Researcher: How does the starting design sit on its target, an Asp23/Gls24 family envelope stress response protein from Eubacteriales?

Target: MESERPVSVLQNQQIGQVKIADEVVAIIVGLAINEVDGIYADERRKGKKNLGKGIHIQIADNLVICDIDFVIRYGVKIPEFTNQIQQKVKNAVENMTGLEVQEVNLHITGVRSDKNEDDGAN

Starting minibinder: MILAKIIDEDYREEDDGDNYLILILQDEKGREYVLYMAYDEDGEPYDSSPPNMPNPPFELHIKMIGDQTYVEVDEDNVVPIKNQ

Predicted complex (target, then binder):
């Protein structure tokens, strides 16, 4: 039964490595990323069971390291865009889990254009 | 490894040539570098670079240290820009 308790209450920060939090944190990160325009949506993250794909979480001593793979949309302003993602992810994880985020590492694995594909038929 | 800020970017897509993401990087001492990352029509990086450019990276590794954003690149993937 999902309880009203936040994950951070259940996961006391004095506990060193908490394996259950890895999958939860990955889902939180996936939700935060899906709110950002400018990422070419990874088709693997469609559907709520796939929110954590391309997201790798390490937790040690209540510190979180996030590694996120994504493809950017042609033309985004990379410095502002990546900082926006990093801040959004850090805030979401820290607010929902109470863990401290040490690193948010982004791995840009490609560049795609939506312009020539039209968002639907003409 | 160089830890740098991205101070500018450009995208070039050619019908009959290579597509590039181009980054201008600046390290903590203000030295500037250029990096090219080639990608195909499906958006996948591949091993191509302009003449006199080093091997391209296949991923860009963007780190957040504190609240600041950096790219971490191999010296072998960038070329210094003189006169800065």
């Amino acid at each position: 039964m999902e309880s009203e308790r936040p994950v951070s209450v259940l996961q006391n920060q004095q506990i060193g490595q908490v394996k259950i939090a890895d999958e939860v944190v990955a889902i939180i990160v996936g939700l935060a990323i899906n709110e950002v325009d400018g990422i070419y949506a990874d088709e693997r993250r469609k559907g709520k069971k796939n929110l954590g794909k391309g997201i790798h979480i390490q937790i040690a001593d209540n510190l979180v390291i996030c590694d996120i793979d994504f493809v950017i949309r042609y033309g985004v302003k990379i410095p502002e865009f990546t900082n926006q993602i990093q801040q959004k992810v850090k805030n979401a994880v820290e607010n929902m889990t109470g863990l401290e985020v040490q690193e948010v590492n982004l791995h840009i694995t490609g560049v795609r254009s939506d312009k020539n594909e039209d968002d639907g038929a003409n | 490894m160089i830890l740098a800020k991205i101070i500018d970017e450009d995208y070039r897509e050619e019908d009959d040539g290579d597509n590039y993401l181009i980054l201008i990087l600046q390290d903590e001492k203000g030295r500037e570098y250029v990096l090219y990352m080639a990608y195909d029509e499906d958006g996948e990086p591949y091993d191509s670079s302009p003449p006199n450019m080093p091997n391209p990276p296949f991923e860009l590794h963007i780190k957040m240290i504190g609240d600041q954003t950096y790219v971490e690149v191999d010296e072998d993937n960038v070329v210094p820009i003189k006169n800065q």

Modeller: The binder's fourth strand pairs with a target strand, with binder Leu60, Ile62 and Met64 hydrogen-bonding through the backbone to target Ile108, Leu106 and Val104. On the binder's first strand, Tyr11 rests against the target loop around Tyr74, while binder Thr69 meets a target helix at Asn83 and Gln86. All the structures and effects here are computed predictions, not measurements.

Researcher: What does Y11T/I62N/M64D do?

Modeller: It is predicted to impair binding severely, and no reliable complex emerges. Binder Tyr11 loses its ring, while Ile62 and Met64, which lie against target Leu106 and Val104, turn polar. Lost hydrophobic contact is a likely cause, though the substitutions cannot be separated.

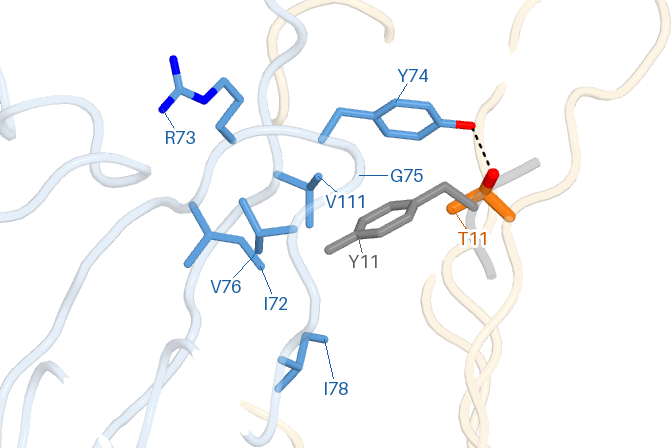
Y11T near target Tyr74, Gly75 and Val111, with the old side chain gray, the new one orange and target residues blue. Here and below, any dashes link polar atoms that lie close in one sampled model; only those that persist from model to model count as bonds in the text.

Researcher: And Y39M/D42L/L60F?

Modeller: This variant is predicted to impair binding. Binder Met39 still touches target Val111, Phe60 keeps its strand pairing and packing with target Ile108, and Leu42 gives up only a faint contact with target Arg112. Such similar contacts leave the decline unexplained.

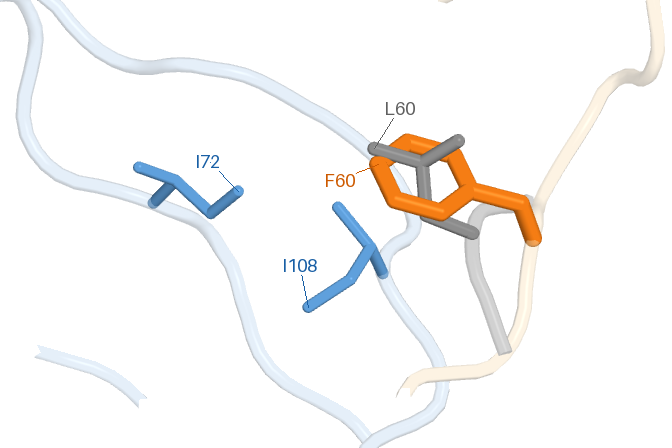
L60F beside target Ile72 and Ile108.

Researcher: What about E9Q/D42N?

Modeller: Predicted binding is essentially unchanged. Binder Gln9 stays against target Lys77 and adds hydrogen bonds to the backbone of target Val76 and Ile78, while the backbone of binder Asn42 bonds to target Arg112. Neither acid seems necessary, but the extra bonds bring no clear gain.

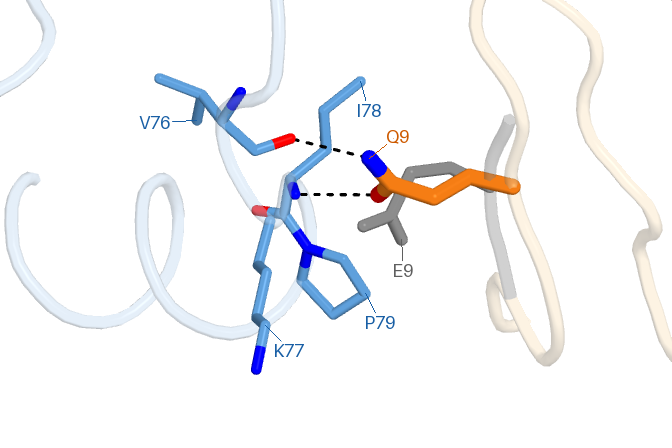
E9Q with target Val76, Lys77, Ile78 and Pro79.

Researcher: How does Y11A/E44M/I62V fare?

Modeller: It is predicted to impair binding. Binder Ala11 keeps target Tyr74 but cannot reach Gly75, Val76 or Val111 as tyrosine does. Binder Val62 stays strand-paired but loses its packing against target Leu106, and loop residue Met44 loses a marginal contact. The shorter side chains at 11 and 62 probably leave gaps.

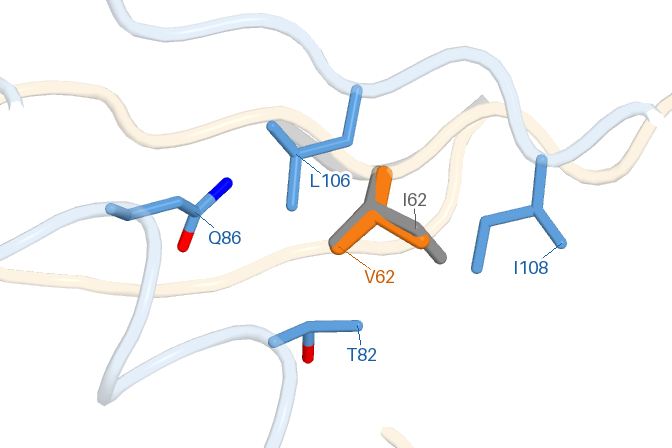
I62V among target Thr82, Gln86, Leu106 and Ile108.

Researcher: What happens with I6V/R12E/K63I?

Modeller: The substitutions are predicted to impair binding. Binder Ile6 covers target Ile78 and Pro79, whereas valine reaches only the proline. Binder Glu12 remains peripheral, and Ile63 settles against target Asn105, but neighbouring binder His61 loses its hydrogen bond to target His107. Either loss could contribute.

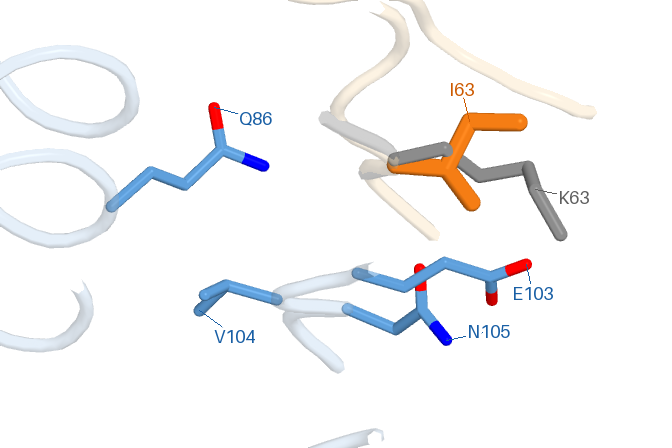
K63I alongside target Gln86, Glu103, Val104 and Asn105.

Researcher: And E13D/L60R?

Modeller: The pair is predicted to impair binding. Binder Asp13 trades packing for a hydrogen bond with target Tyr74. Binder Arg60 loses both the packing and the strand pairing with target Ile108, which binder Leu21 and Met37 now touch instead. A long, charged side chain probably suits this hydrophobic spot poorly.

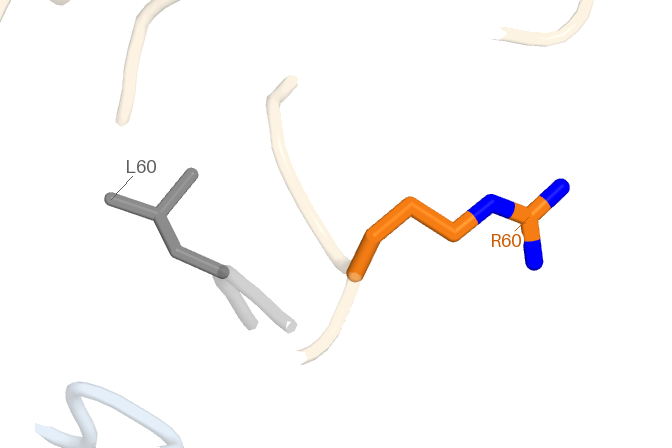
L60R with the old binder superimposed on the new pose, and no target residue near enough to draw.

Researcher: What comes of Y39E/D42L/K63Q?

Modeller: They are predicted to impair binding sharply. Binder Glu39 leaves target Val111 for Arg112 and Ser113, while Leu42 and Gln63 offer little contact. Target Val111 also loses binder Tyr11 and its backbone bond to binder Gly43, suggesting that the new polar contacts cannot replace a hold on that valine.

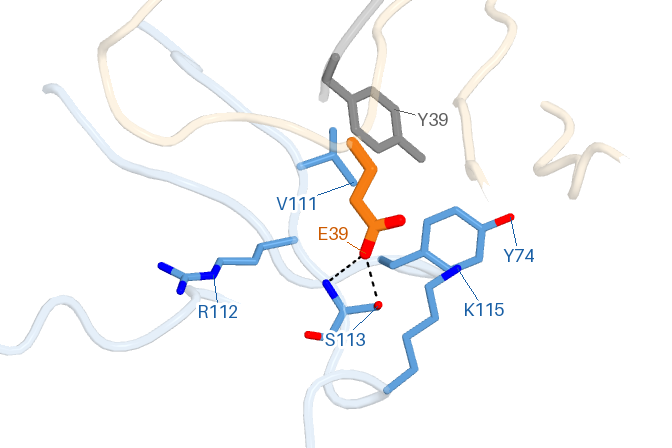
Y39E near target Val111, Arg112 and Ser113.

Researcher: How about I6L/P45H/I62V?

Modeller: This combination is predicted to impair binding. Binder Leu6 preserves the contacts with target Ile78 and Pro79, but His45 only grazes target Thr109, where proline sits snugly. Binder Val62 again falls short of the target's Leu106 side chain, a recurring loss that points to isoleucine's extra carbon without isolating it.

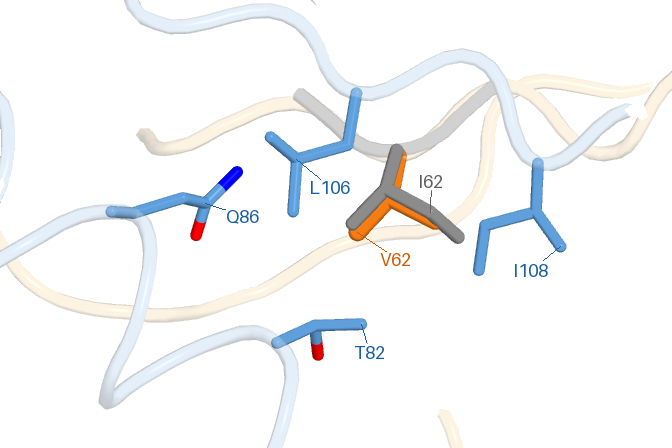
I62V next to target Thr82, Gln86 and Leu106.

Researcher: And E9V/Y11L?

Modeller: Together they are predicted to impair binding. Binder Val9 shifts from target Lys77 to Pro79, and binder Ile62 slips off target Leu106. Of tyrosine's partners, binder Leu11 keeps only target Tyr74 and cannot bond its side chain to the target's Val76 backbone, so hydrophobicity alone seems insufficient there.

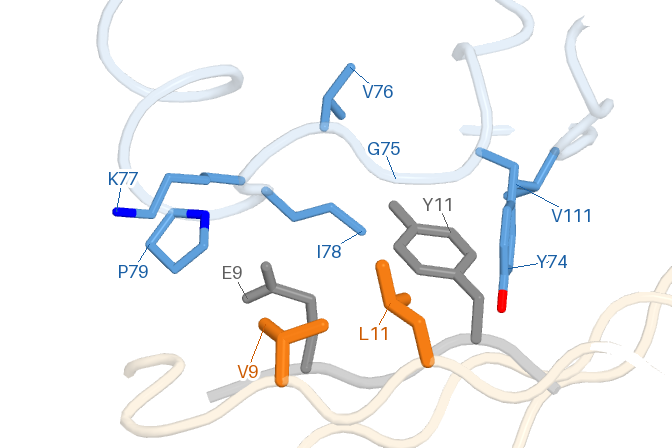
Y11L and E9V along target Tyr74 to Pro79, with target Val111.

Researcher: What does E13L/N19I/E41K do?

Modeller: It is predicted to improve binding and becomes the parent sequence. Binder Leu13 keeps target Tyr74, adding a backbone bond to it and contact with target Lys115. Previously unengaged binder positions join in: Ile19 lies against target Tyr74, Val111 and Arg112, and Lys41, along with Gly17, reaches target Asn116. Covering the tyrosine and valine with nonpolar side chains plausibly helps, though the credit is shared.

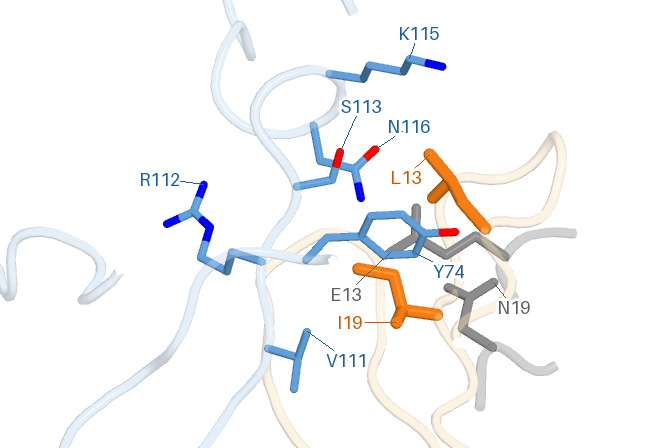
E13L and N19I with target Tyr74, Val111, Arg112 and Lys115.

Researcher: From that parent sequence, what about Y11Q/K41E/E59V?

Modeller: Predicted binding holds steady. Binder Gln11 loses target Val111 but still lies against Tyr74 and Gly75 and bonds to that loop's backbone, which may explain why it is tolerated. Binder Val59 adds contact with target His107. Binder Glu41 lets go of target Asn116, so that contact looks dispensable.

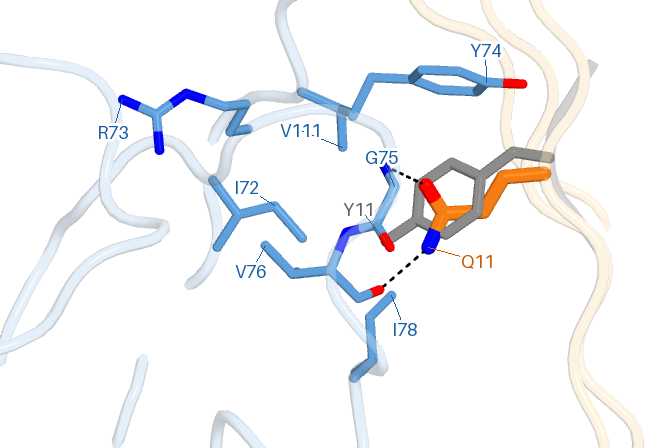
Y11Q beside target Tyr74, Gly75 and Val76.

Researcher: And K63L/I65Q?

Modeller: There is no appreciable change in predicted binding, so the parent sequence stays. Binder Leu63 rests on target Asn105 and makes a backbone bond to target Gln86, both of which lysine merely brushes. Binder position 65 has no lasting contact either way.

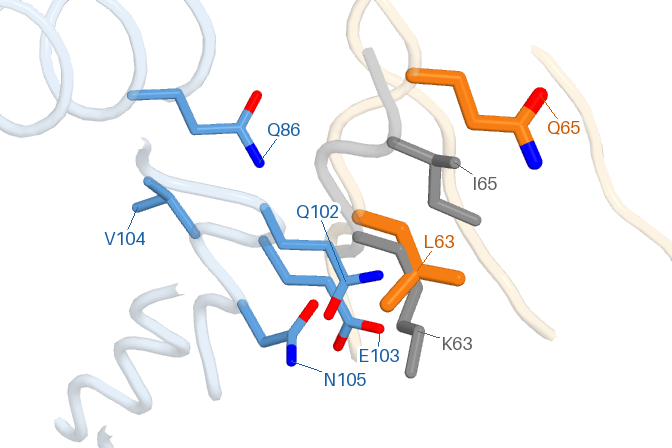
K63L and I65Q near target Gln86, Glu103 and Asn105.

Researcher: How does I6L/E9W/E59A compare?

Modeller: Binding is predicted to stay about level. Binder Leu6 and Ala59 keep their positions' contacts. Binder Trp9 spreads over target Lys77, Ile78 and Pro79, removing a like charge near target Glu80 but also a hydrogen bond to Ile78. Elsewhere binder Lys63 pairs with target Glu103 and Ile62 loses packing on target Leu106, so gains and losses may cancel.

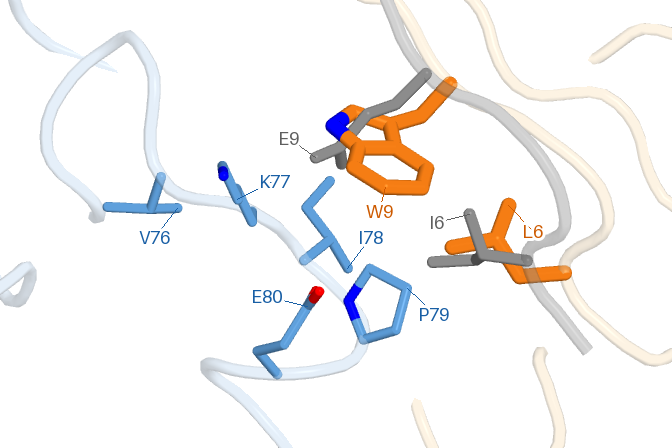
E9W and I6L by target Lys77, Ile78, Pro79 and Glu80.

Researcher: What about E9L/L21V?

Modeller: The predicted effect on binding is negligible. Binder Leu9 lies against target Lys77 and Ile78, while the shorter Val21 largely withdraws from that isoleucine, and binder Tyr11 loses target Val111. One new contact may offset the retreat.

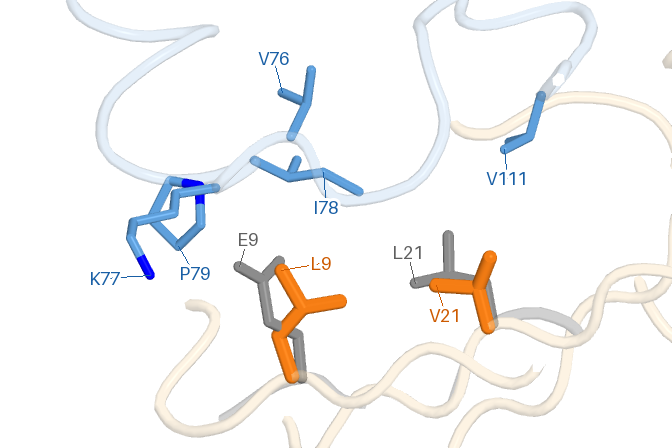
E9L and L21V around target Lys77, Ile78 and Val111.

Researcher: And I19D/P51K/T69I?

Modeller: This variant is predicted to impair binding greatly. Binder Asp19 abandons target Tyr74 and Arg112 and scarcely meets Val111, while Lys51 stays clear of the target. Binder Ile69 swaps threonine's hydrogen bonds for packing on the target helix at Pro79, Thr82 and Gln86. A charge in place of nonpolar cover at 19 is a plausible cause, but is not isolated.

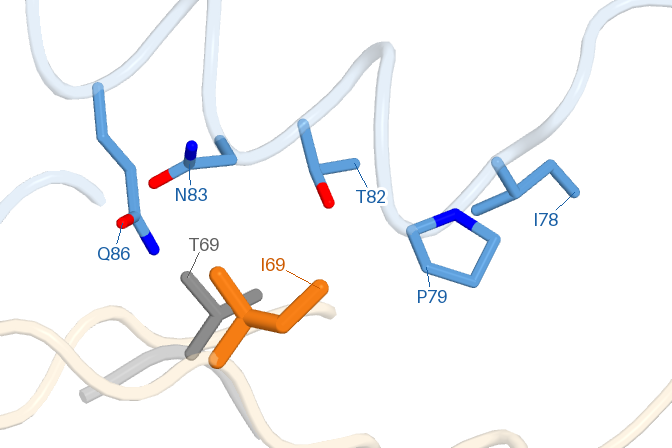
T69I against target Pro79, Thr82, Asn83 and Gln86.

Researcher: What happens with E9D/L60D/I62Y?

Modeller: They are predicted to impair binding drastically, leaving no trustworthy pose. Binder Asp9 shortens the side chain beside target Lys77. Probably more disruptive, Asp60 puts a charge where leucine meets target Ile108, and Tyr62 brings a bulky ring where isoleucine fits against target Thr82 and Leu106.

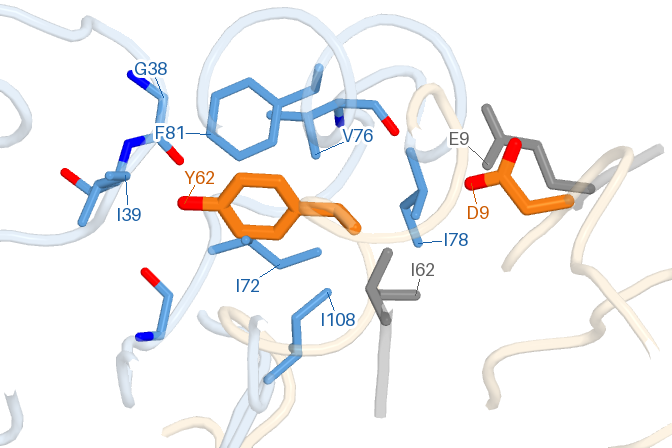
I62Y and E9D superimposed on the earlier design's pose, near target Ile72, Val76, Ile78 and Phe81.

Researcher: How about D18N/H61T?

Modeller: Predicted binding hardly moves. Binder Thr61 both touches and hydrogen-bonds to target His107, as histidine does, so a small polar residue appears sufficient. Binder position 18 stays out of contact.

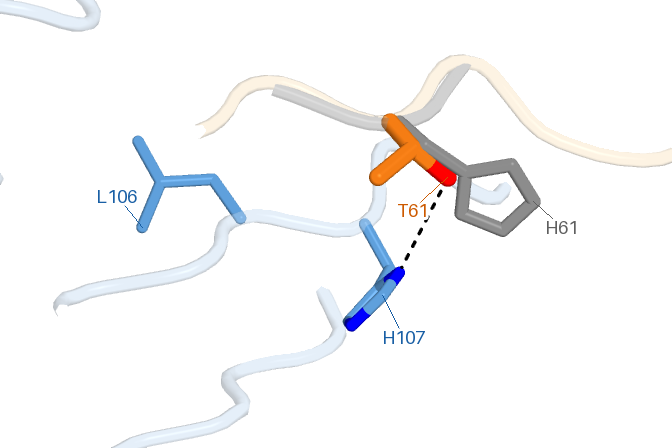
H61T with target Leu106 and His107.

Researcher: And R12V/D42T?

Modeller: These leave predicted binding much as it is. Binder position 12 only skims target Tyr74 with either residue. Binder Thr42 gives up a backbone bond to target Arg112 but removes a like charge near target Asp119, possibly an even trade.

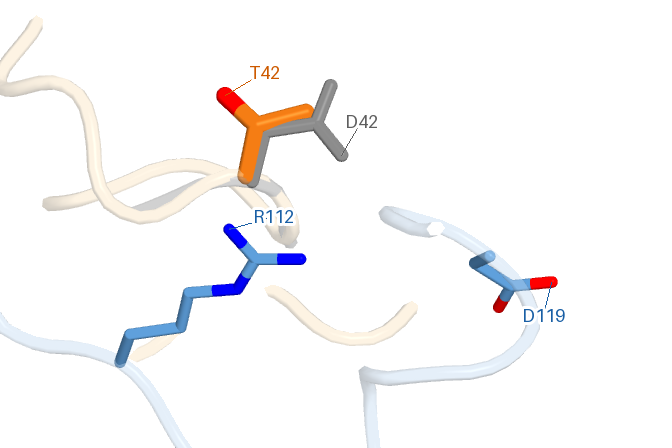
D42T near target Arg112 and Asp119.

Researcher: What does G66N/T69P do?

Modeller: The pair is predicted to improve binding and is carried forward. Binder Pro69 rests on target Asn83, giving up threonine's hydrogen bonds to Asn83 and Gln86. Binder Asn66 makes no lasting contact, but neighbouring Asp67 gains a salt bridge with target Lys90. Replacing glycine and introducing proline may stiffen the loop in a useful shape, though neither substitution is isolated.

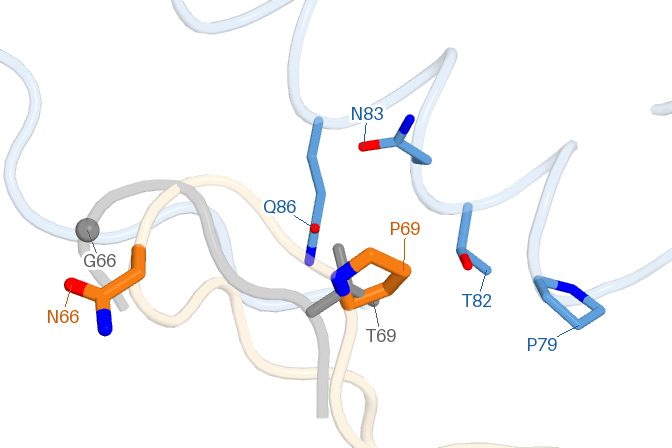
T69P and G66N near target Thr82, Asn83 and Gln86.

Researcher: Which design comes out best overall?

Modeller: The one carrying E13L/N19I/E41K/G66N/T69P. It is predicted to improve binding greatly over the start, with a confidently modelled interface.

Final design: MILAKIIDEDYRLEDDGDIYLILILQDEKGREYVLYMAYDKDGEPYDSSPPNMPNPPFELHIKMINDQPYVEVDEDNVVPIKNQ

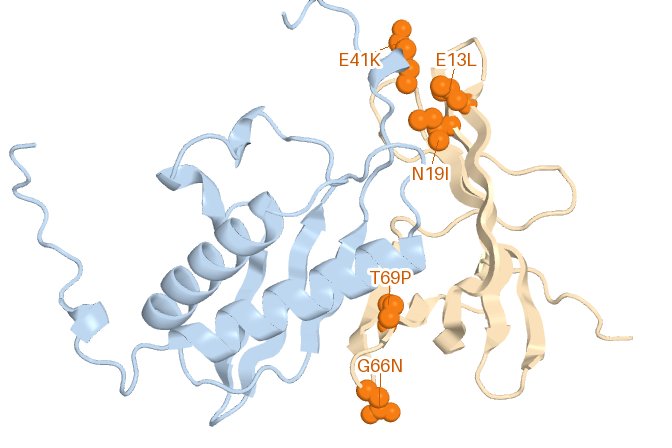
The whole final complex, with the target pale blue, the binder pale orange and side chains that differ from the start as orange spheres.

Researcher: So what does this target want from a binder?

Modeller: The predictions favor a strand paired along target Val104 to Ile108, with medium-sized hydrophobic side chains at binder Leu60, Ile62 and Met64, and a hydrogen-bonding residue at 61 for target His107. They also favor cover over target Tyr74 and Val111 from binder Leu13, Ile19 and Tyr39, with tyrosine or glutamine at 11 reaching the target loop's backbone. Isoleucine or leucine at binder position 6 suits target Ile78 and Pro79, and the combination of binder Asn66, Asp67 and Pro69 suits the target helix from Asn83 to Lys90.

Binder positions 9, 41 and 59 look more forgiving. Since substitutions always come in groups, the cautions are inferences: avoid charges at binder positions 19, 39, 60 and 64, aromatic rings at 60 and 62, and shortened side chains at 11 and 62.